# Nanobody variants against a *Tolypothrix bouteillei* methyltransferase family protein

The target was a methyltransferase family protein from *Tolypothrix bouteillei*.

Target sequence (possibly a single domain): MENQSRTPSPALFLSTVNAYQRTAAIKAAIELDVFTAIGSGVEEATSLAQKCQTSERGMRILCDYLAIAGFLIKEAGGYKLTPDSAMFLVPSSKAYVGSTIEFILSPSITNAFDNLSTAVRQGNCNVSYRNPGARASSVGQVC

Starting nanobody (VHH), numbered sequentially along the chain: DVQLQASGGGSVQAGGSLRLSCVASQNISDMFFVGWYRQVPGSQRERVALIVLENAYYAGSVEGRFTISRDNAKNSIYLQMNNLKPEDSAVYYCRAQSYGDYWGQGTQVTVSS

Folding the sequences together gives this model.
Amino acid sequence: MENQSRTPSPALFLSTVNAYQRTAAIKAAIELDVFTAIGSGVEEATSLAQKCQTSERGMRILCDYLAIAGFLIKEAGGYKLTPDSAMFLVPSSKAYVGSTIEFILSPSITNAFDNLSTAVRQGNCNVSYRNPGARASSVGQVC
Amino acid sequence: DVQLQASGGGSVQAGGSLRLSCVASQNISDMFFVGWYRQVPGSQRERVALIVLENAYYAGSVEGRFTISRDNAKNSIYLQMNNLKPEDSAVYYCRAQSYGDYWGQGTQVTVSS
Repeated sequence: MENQSRTPSPALFLSTVNAYQRTAAIKAAIELDVFTAIGSGVEEATSLAQKCQTSERGMRILCDYLAIAGFLIKEAGGYKLTPDSAMFLVPSSKAYVGSTIEFILSPSITNAFDNLSTAVRQGNCNVSYRNPGARASSVGQVC
Repeated sequence: DVQLQASGGGSVQAGGSLRLSCVASQNISDMFFVGWYRQVPGSQRERVALIVLENAYYAGSVEGRFTISRDNAKNSIYLQMNNLKPEDSAVYYCRAQSYGDYWGQGTQVTVSS
């Protein structure tokens, strides 16, 4: 390929192994009702901490991370929702999807992935995939 | 706006199989979530299987036995249920969600021991 001259980089690996931090942050924000509080007009870290019953330092760290991750906009004076977060992560929205984390990030699902190497060795694991846009999708297991 | 029609339920002996179907009244290819839920009378509706974009997720109690799929050309969502157990008996509801949230009317599955 014409881009073969590009120097190899660990970036895909490092971004992949760090992705759990984004998952943990969004899970915490939903559990603490942070999007709800910002959507109701509470925008500063001190006020958010009081509303959500957290430490101010913890709330500021969480919301700063959410802004870096693209879920919030940080401005002078506090935090605002992005259009995506307002549409999908505030429970009063008809398009709210935040409750999905109760299933996808439940211990019963996440624990299954904690032992994936063992499952692969023993032949009792599952890998799902789809062939989008072609025809009926299939979901298979890899053992 | 989107109507979901669930079907395929019925009575079956333990160890048997059923395939549930859910037909949408319009295109569902842009749905962020499609899935199947179940409810036993007196209990809350629980998630059974979900397709989120391109990934399928299953409740631990059905993992390895149930397979969710969808066919966008037929506007349909399916649940293949194998090795059925009496505890799988419930009303099964399909769901499709994007900017709106749509539910099927339910189909009864009864598994006798």

Nothing was measured in the laboratory, and every structure and effect described here was a computational prediction.

## L50I

In the starting design, which served as the first reference, L50 in CDR2 packed against target F103. The L50I variant ranked lower and was not kept. No reliable binding pose emerged for it. Isoleucine branches closer to the backbone than leucine and may have fitted less well in this version of the interface.

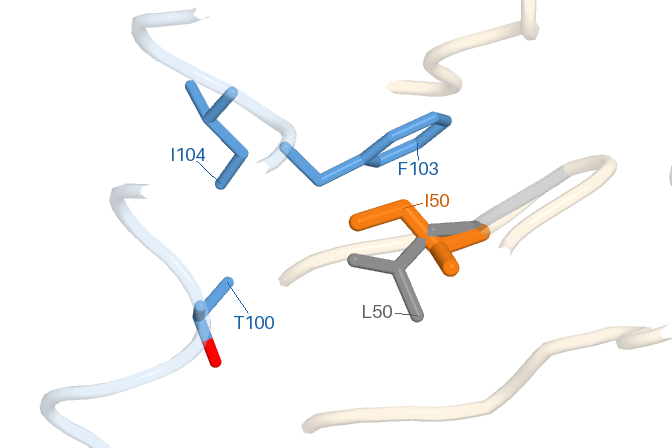
L50I overlaid on the reference pose near target T100, F103 and I104, with the old side chain in gray, the new one in orange and target residues in blue. Only one of the repeated predictions is pictured each time, with dashes for its possible hydrogen bonds; the text follows the consensus of the predictions, so the two can differ.

## F32K

F32 in CDR1 lay against target F88, pairing two aromatic side chains. With F32K, predicted affinity fell sharply, and the nanobody could not be placed on the target with confidence. A flexible, charged lysine was probably a poor substitute for a flat, nonpolar ring.

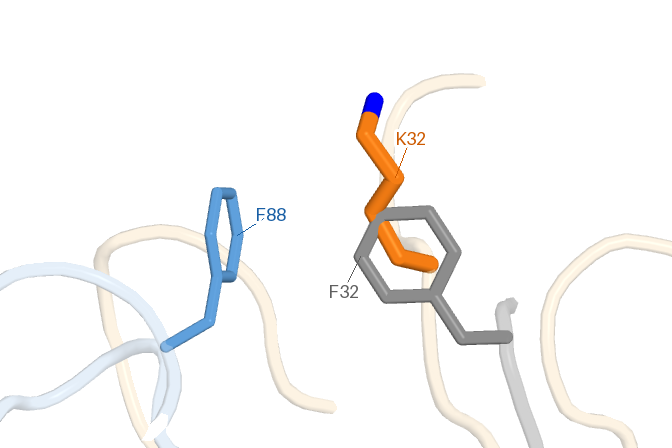
F32K beside target F88.

## F32R

F32R replaced the same partner of target F88 with arginine. This variant also ranked far below the reference and lacked a dependable pose. Even the planar guanidinium group did not stand in for the ring, suggesting that the site needed a nonpolar surface or tolerated positive charge poorly. The binder kept F32.

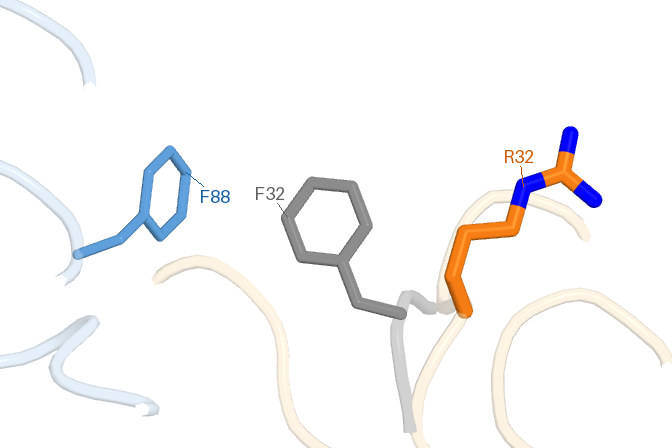
F32R overlaid on the reference pose beside target F88.

## Y99I

Y99 in CDR3 rested on target M87 and F88. The Y99I replacement was predicted to destabilize the complex and was set aside. Its binding mode was uncertain, but hydrophobic character alone apparently could not replace the broad ring of tyrosine.

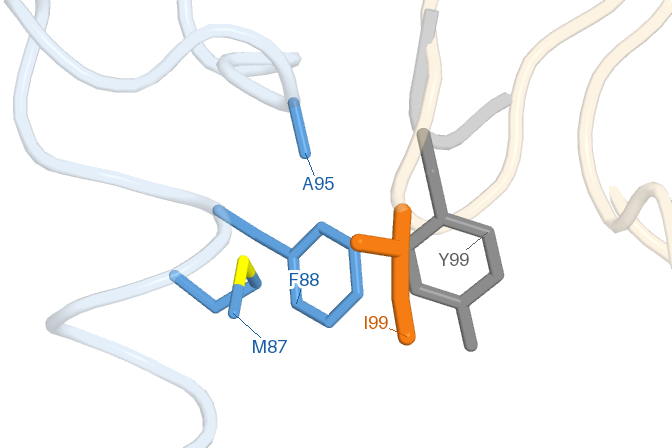
Y99I with target M87, F88 and A95.

## L50F

L50F put an aromatic ring in place of the binder leucine that contacted target F103. A large decrease in predicted affinity followed, and the starting design remained the reference. No trustworthy pose was obtained. Although two phenylalanines can pack well together, the larger side chain may have been too bulky for this space.

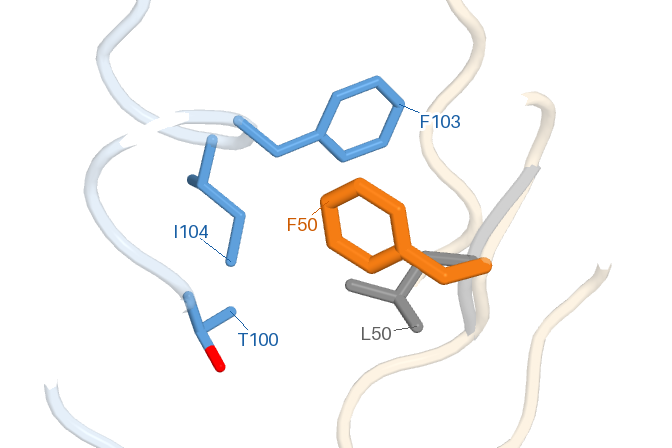
L50F overlaid on the reference pose with target T100, F103 and I104.

## F33E

F33 in CDR1 made a nonpolar contact with target V97. Predicted affinity rose with F33E, and this variant became the reference.

The new glutamate formed a hydrogen bond with target T100. Elsewhere, binder framework residue R47 gained a hydrogen bond to target S99 and a salt bridge to target E102, while binder A56 came to rest against target R130. A carboxylate is a good acceptor for a threonine hydroxyl, and a polar contact here may have helped the surrounding interface settle.

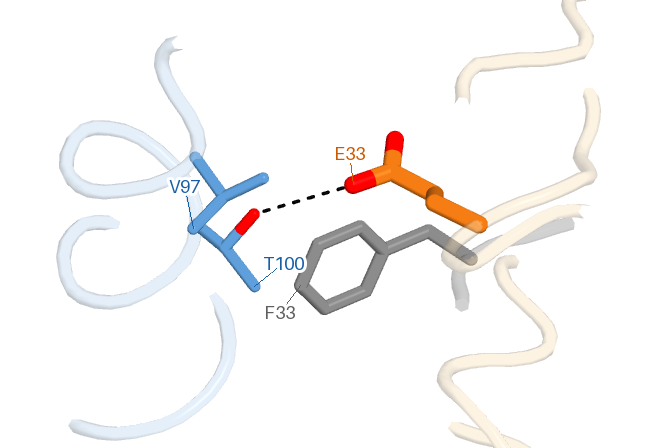
F33E with target V97 and T100.

## A56F

A56 in CDR2 lay against target R130, and their backbones shared a hydrogen bond. A56F left predicted affinity about the same, so the reference retained alanine.

The nanobody shifted, the new ring only grazed target S128 and Y129, and binder R47 lost its salt bridge to target E102. The extra bulk seemed to be accommodated by movement without supplying useful packing.

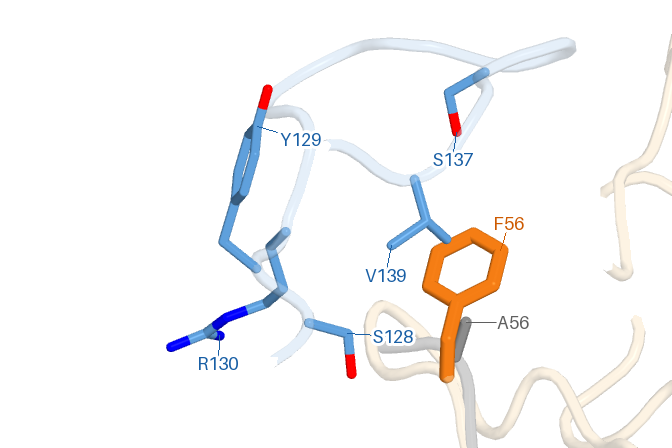
A56F with target S128, Y129, R130, S137 and V139.

## Y58E

Y58 in CDR2 made only glancing contact with target F103, I109 and S128. The Y58E variant ranked higher and became the reference, now carrying F33E+Y58E.

Binder E58 formed a salt bridge with target R130, and binder E63 gained a hydrogen bond to target N126. In this background, the benefit plausibly came from exchanging a loosely engaged ring for a charge that complemented the nearby arginine.

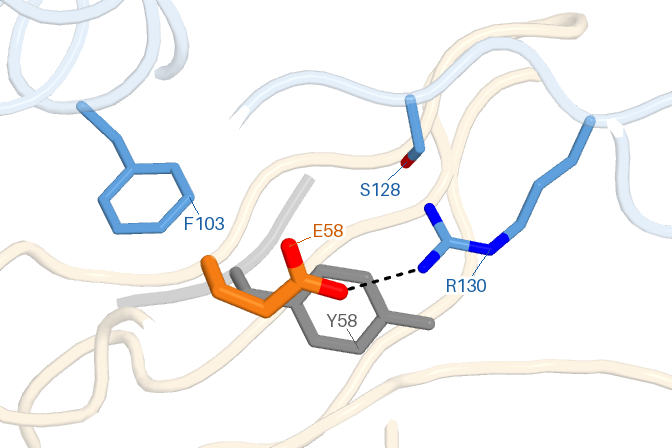
Y58E with target F103, S128 and R130.

## E54T

E54 in CDR2 hydrogen-bonded to target Y129 and packed against target P132. The E54T variant ranked about level with the reference and was not adopted. Threonine preserved the proline contact but lost the hydrogen bond, which suggested that neither that bond nor the negative charge contributed much.

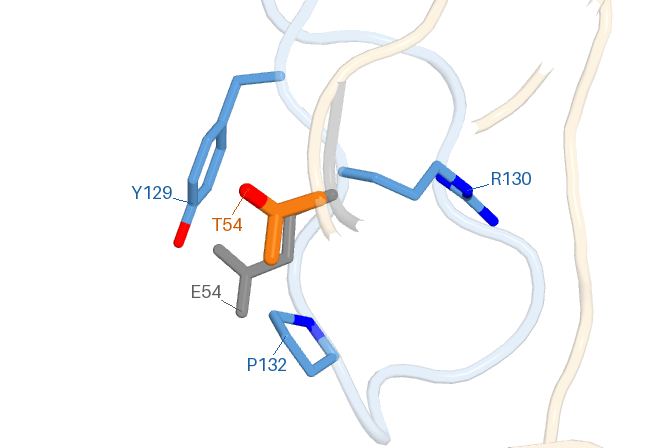
E54T with target Y129, R130 and P132.

## L53E+A56F+E58Y

Three CDR2 replacements were combined in L53E+A56F+E58Y. In the reference, binder L53 brushed target P132, while binder A56 and E58 engaged target R130 through packing and a salt bridge, respectively. Predicted affinity was essentially unchanged, and the reference stood.

In the variant, E53 had no consistent target partner, F56 packed against target S128, and Y58 only skimmed target F103 and I109. Binder R47 lost its salt bridge to target E102 but gained packing against target S99 and T100 and a hydrogen bond to the latter. Binder Y57 and A59 both lost their packing against target F103. The new contacts may have offset the losses, including the salt bridge to R130, but the individual effects could not be separated.

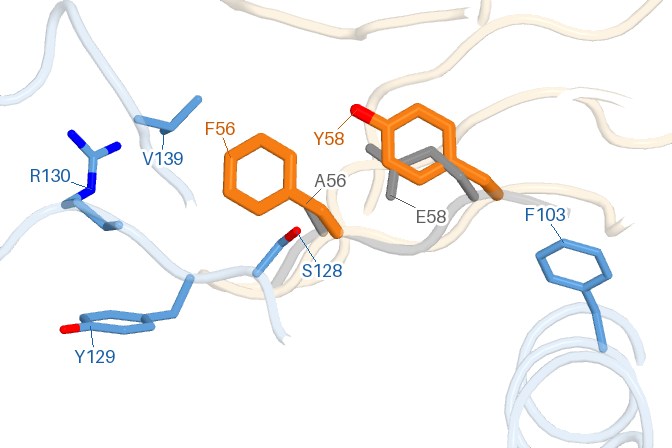
A56F and E58Y with target F103, S128, Y129, R130 and V139.

## E33D

E33D shortened the binder side chain that hydrogen-bonded to target T100 by one methylene group. Predicted affinity decreased, and glutamate was retained. Aspartate still formed a hydrogen bond with T100, so the contacts did not explain the result. The longer glutamate may simply have reached its partner with better geometry.

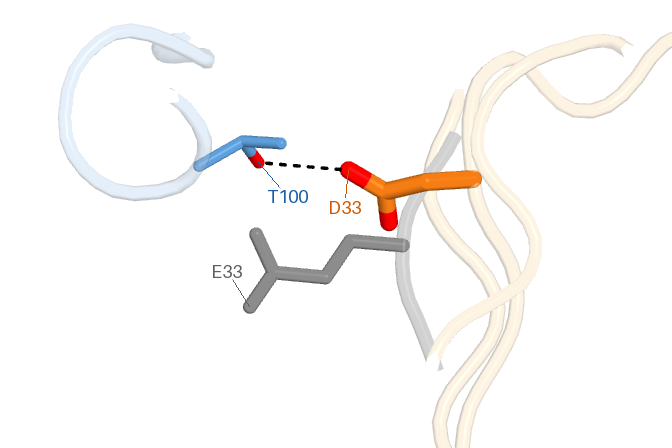
E33D beside target T100.

## Y99N

Binder Y99 packed against target F88 in the current reference, and Y99N exchanged its ring for a small amide. The variant ranked lower and was dropped.

Asparagine made only faint contact with target M87, F88 and A95. Binder E58 gained a hydrogen bond to target S128, but this apparently did not compensate for the lost aromatic packing.

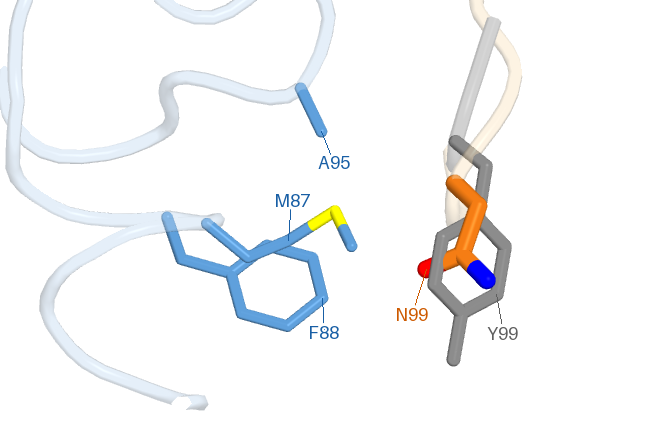
Y99N with target M87, F88 and A95.

## L50G

L50G removed the side chain of binder L50, which still lay against target F103. This replacement was predicted to destabilize the complex severely and was not carried forward. No pose could be assigned with confidence. Glycine probably left a gap beside the target ring and may also have made the binder backbone more flexible.

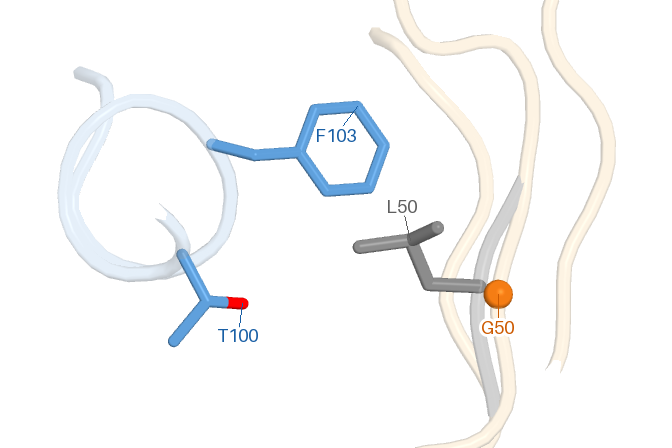
L50G overlaid on the reference pose with target T100 and F103.

## Y99E

Y99E introduced a carboxylate where the binder tyrosine met target F88. Predicted affinity fell, leaving the reference as it was.

The nanobody changed position, and glutamate came only marginally into contact with target M87, F88 and A95. Aliphatic, neutral polar and acidic replacements had each ranked below tyrosine, consistent with a preference for an aromatic ring at this largely nonpolar patch.

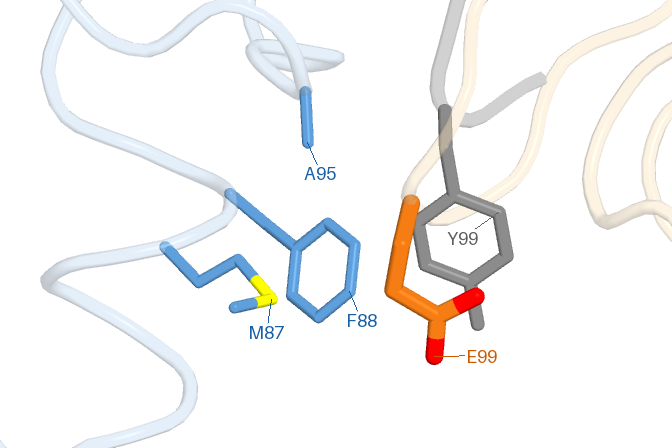
Y99E with target M87, F88 and A95.

## L50I+E54T+S98D

L50I+E54T+S98D altered CDR2 and CDR3 together. Beforehand, binder L50 contacted target F103, binder E54 engaged target Y129 and P132, and binder S98 lightly touched target A95. The combination was predicted to stabilize the complex, and all three replacements entered the reference.

I50 maintained the packing against target F103, T54 formed a main-chain hydrogen bond with the backbone of target R130, and D98 remained in slight contact with target A95. Binder R47 gained packing against target S99 and T100 and a hydrogen bond to T100, while losing its salt bridge to target E102. Binder Y57 no longer packed against target F103, and binder E63 lost its bond to target N126.

No single replacement could be credited. L50I alone had ranked lower in the starting background, E54T alone had been neutral, and S98D was never tried alone. The effect of isoleucine therefore appeared to depend on the surrounding sequence.

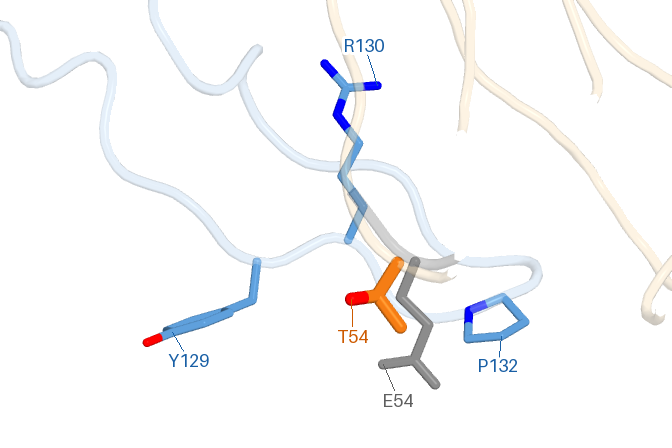
E54T with target Y129, R130 and P132.

## E58D

Binder E58 formed a salt bridge with target R130, and E58D kept its charge on a shorter side chain. Predicted affinity fell steeply, so glutamate stayed.

Aspartate made no salt bridge and only grazed target F103. The pose moved, with binder Y57 packing against target F103 and binder Y99 against target M87, while binder R47 lost its packing against target T100. Aspartate was probably too short to reach the arginine. An unpaired charge near a nonpolar ring might also explain why it was tolerated less well than tyrosine had been in other backgrounds.

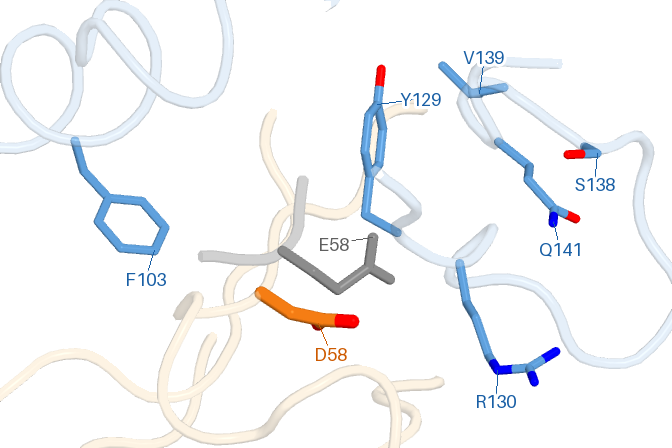
E58D with target F103, Y129, R130, S138, V139 and Q141.

## F33E+L50I+E54T+Y58E+S98D

The best design overall carried F33E+L50I+E54T+Y58E+S98D. It ranked far higher than the starting nanobody, although its interface was predicted with only moderate confidence.

Final sequence: DVQLQASGGGSVQAGGSLRLSCVASQNISDMFEVGWYRQVPGSQRERVAIIVLTNAYEAGSVEGRFTISRDNAKNSIYLQMNNLKPEDSAVYYCRAQDYGDYWGQGTQVTVSS

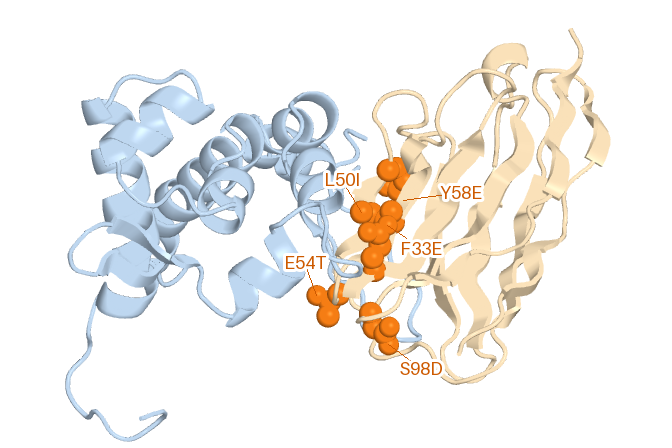
The whole final complex, with the target in pale blue, the binder in pale orange and side chains that differ from the start as orange spheres.

## What the predictions favored

The predictions favored aromatic side chains at binder positions 32 and 99, both against target F88. At position 50 they favored a medium-sized aliphatic residue against target F103, either leucine or, in the final combination, isoleucine. Binder V52, Y57 and A59 extended this nonpolar contact across target F103, I104 and I109, while binder R47 hydrogen-bonded to target S99 and T100 and binder Q97 to the backbone of target Y96. These five binder positions were never varied, so their preferences remained untested.

The two gains traceable to single replacements were glutamates with specific partners: binder E33 with target T100, and binder E58 with target R130. That arginine was also contacted by binder T54, A56 and I68 in the final model. Positions 54 and 56 were more permissive, accepting glutamate or threonine and alanine or phenylalanine, respectively.

The predictions disfavored positive charge at binder position 32, loss of the ring at 99, glycine or phenylalanine at 50, and the shorter aspartate at 33 and especially at 58. Overall, they favored a binder that covered target F88 and F103 with well-fitted nonpolar surfaces and carried acidic side chains long enough to pair comfortably with target T100 and R130.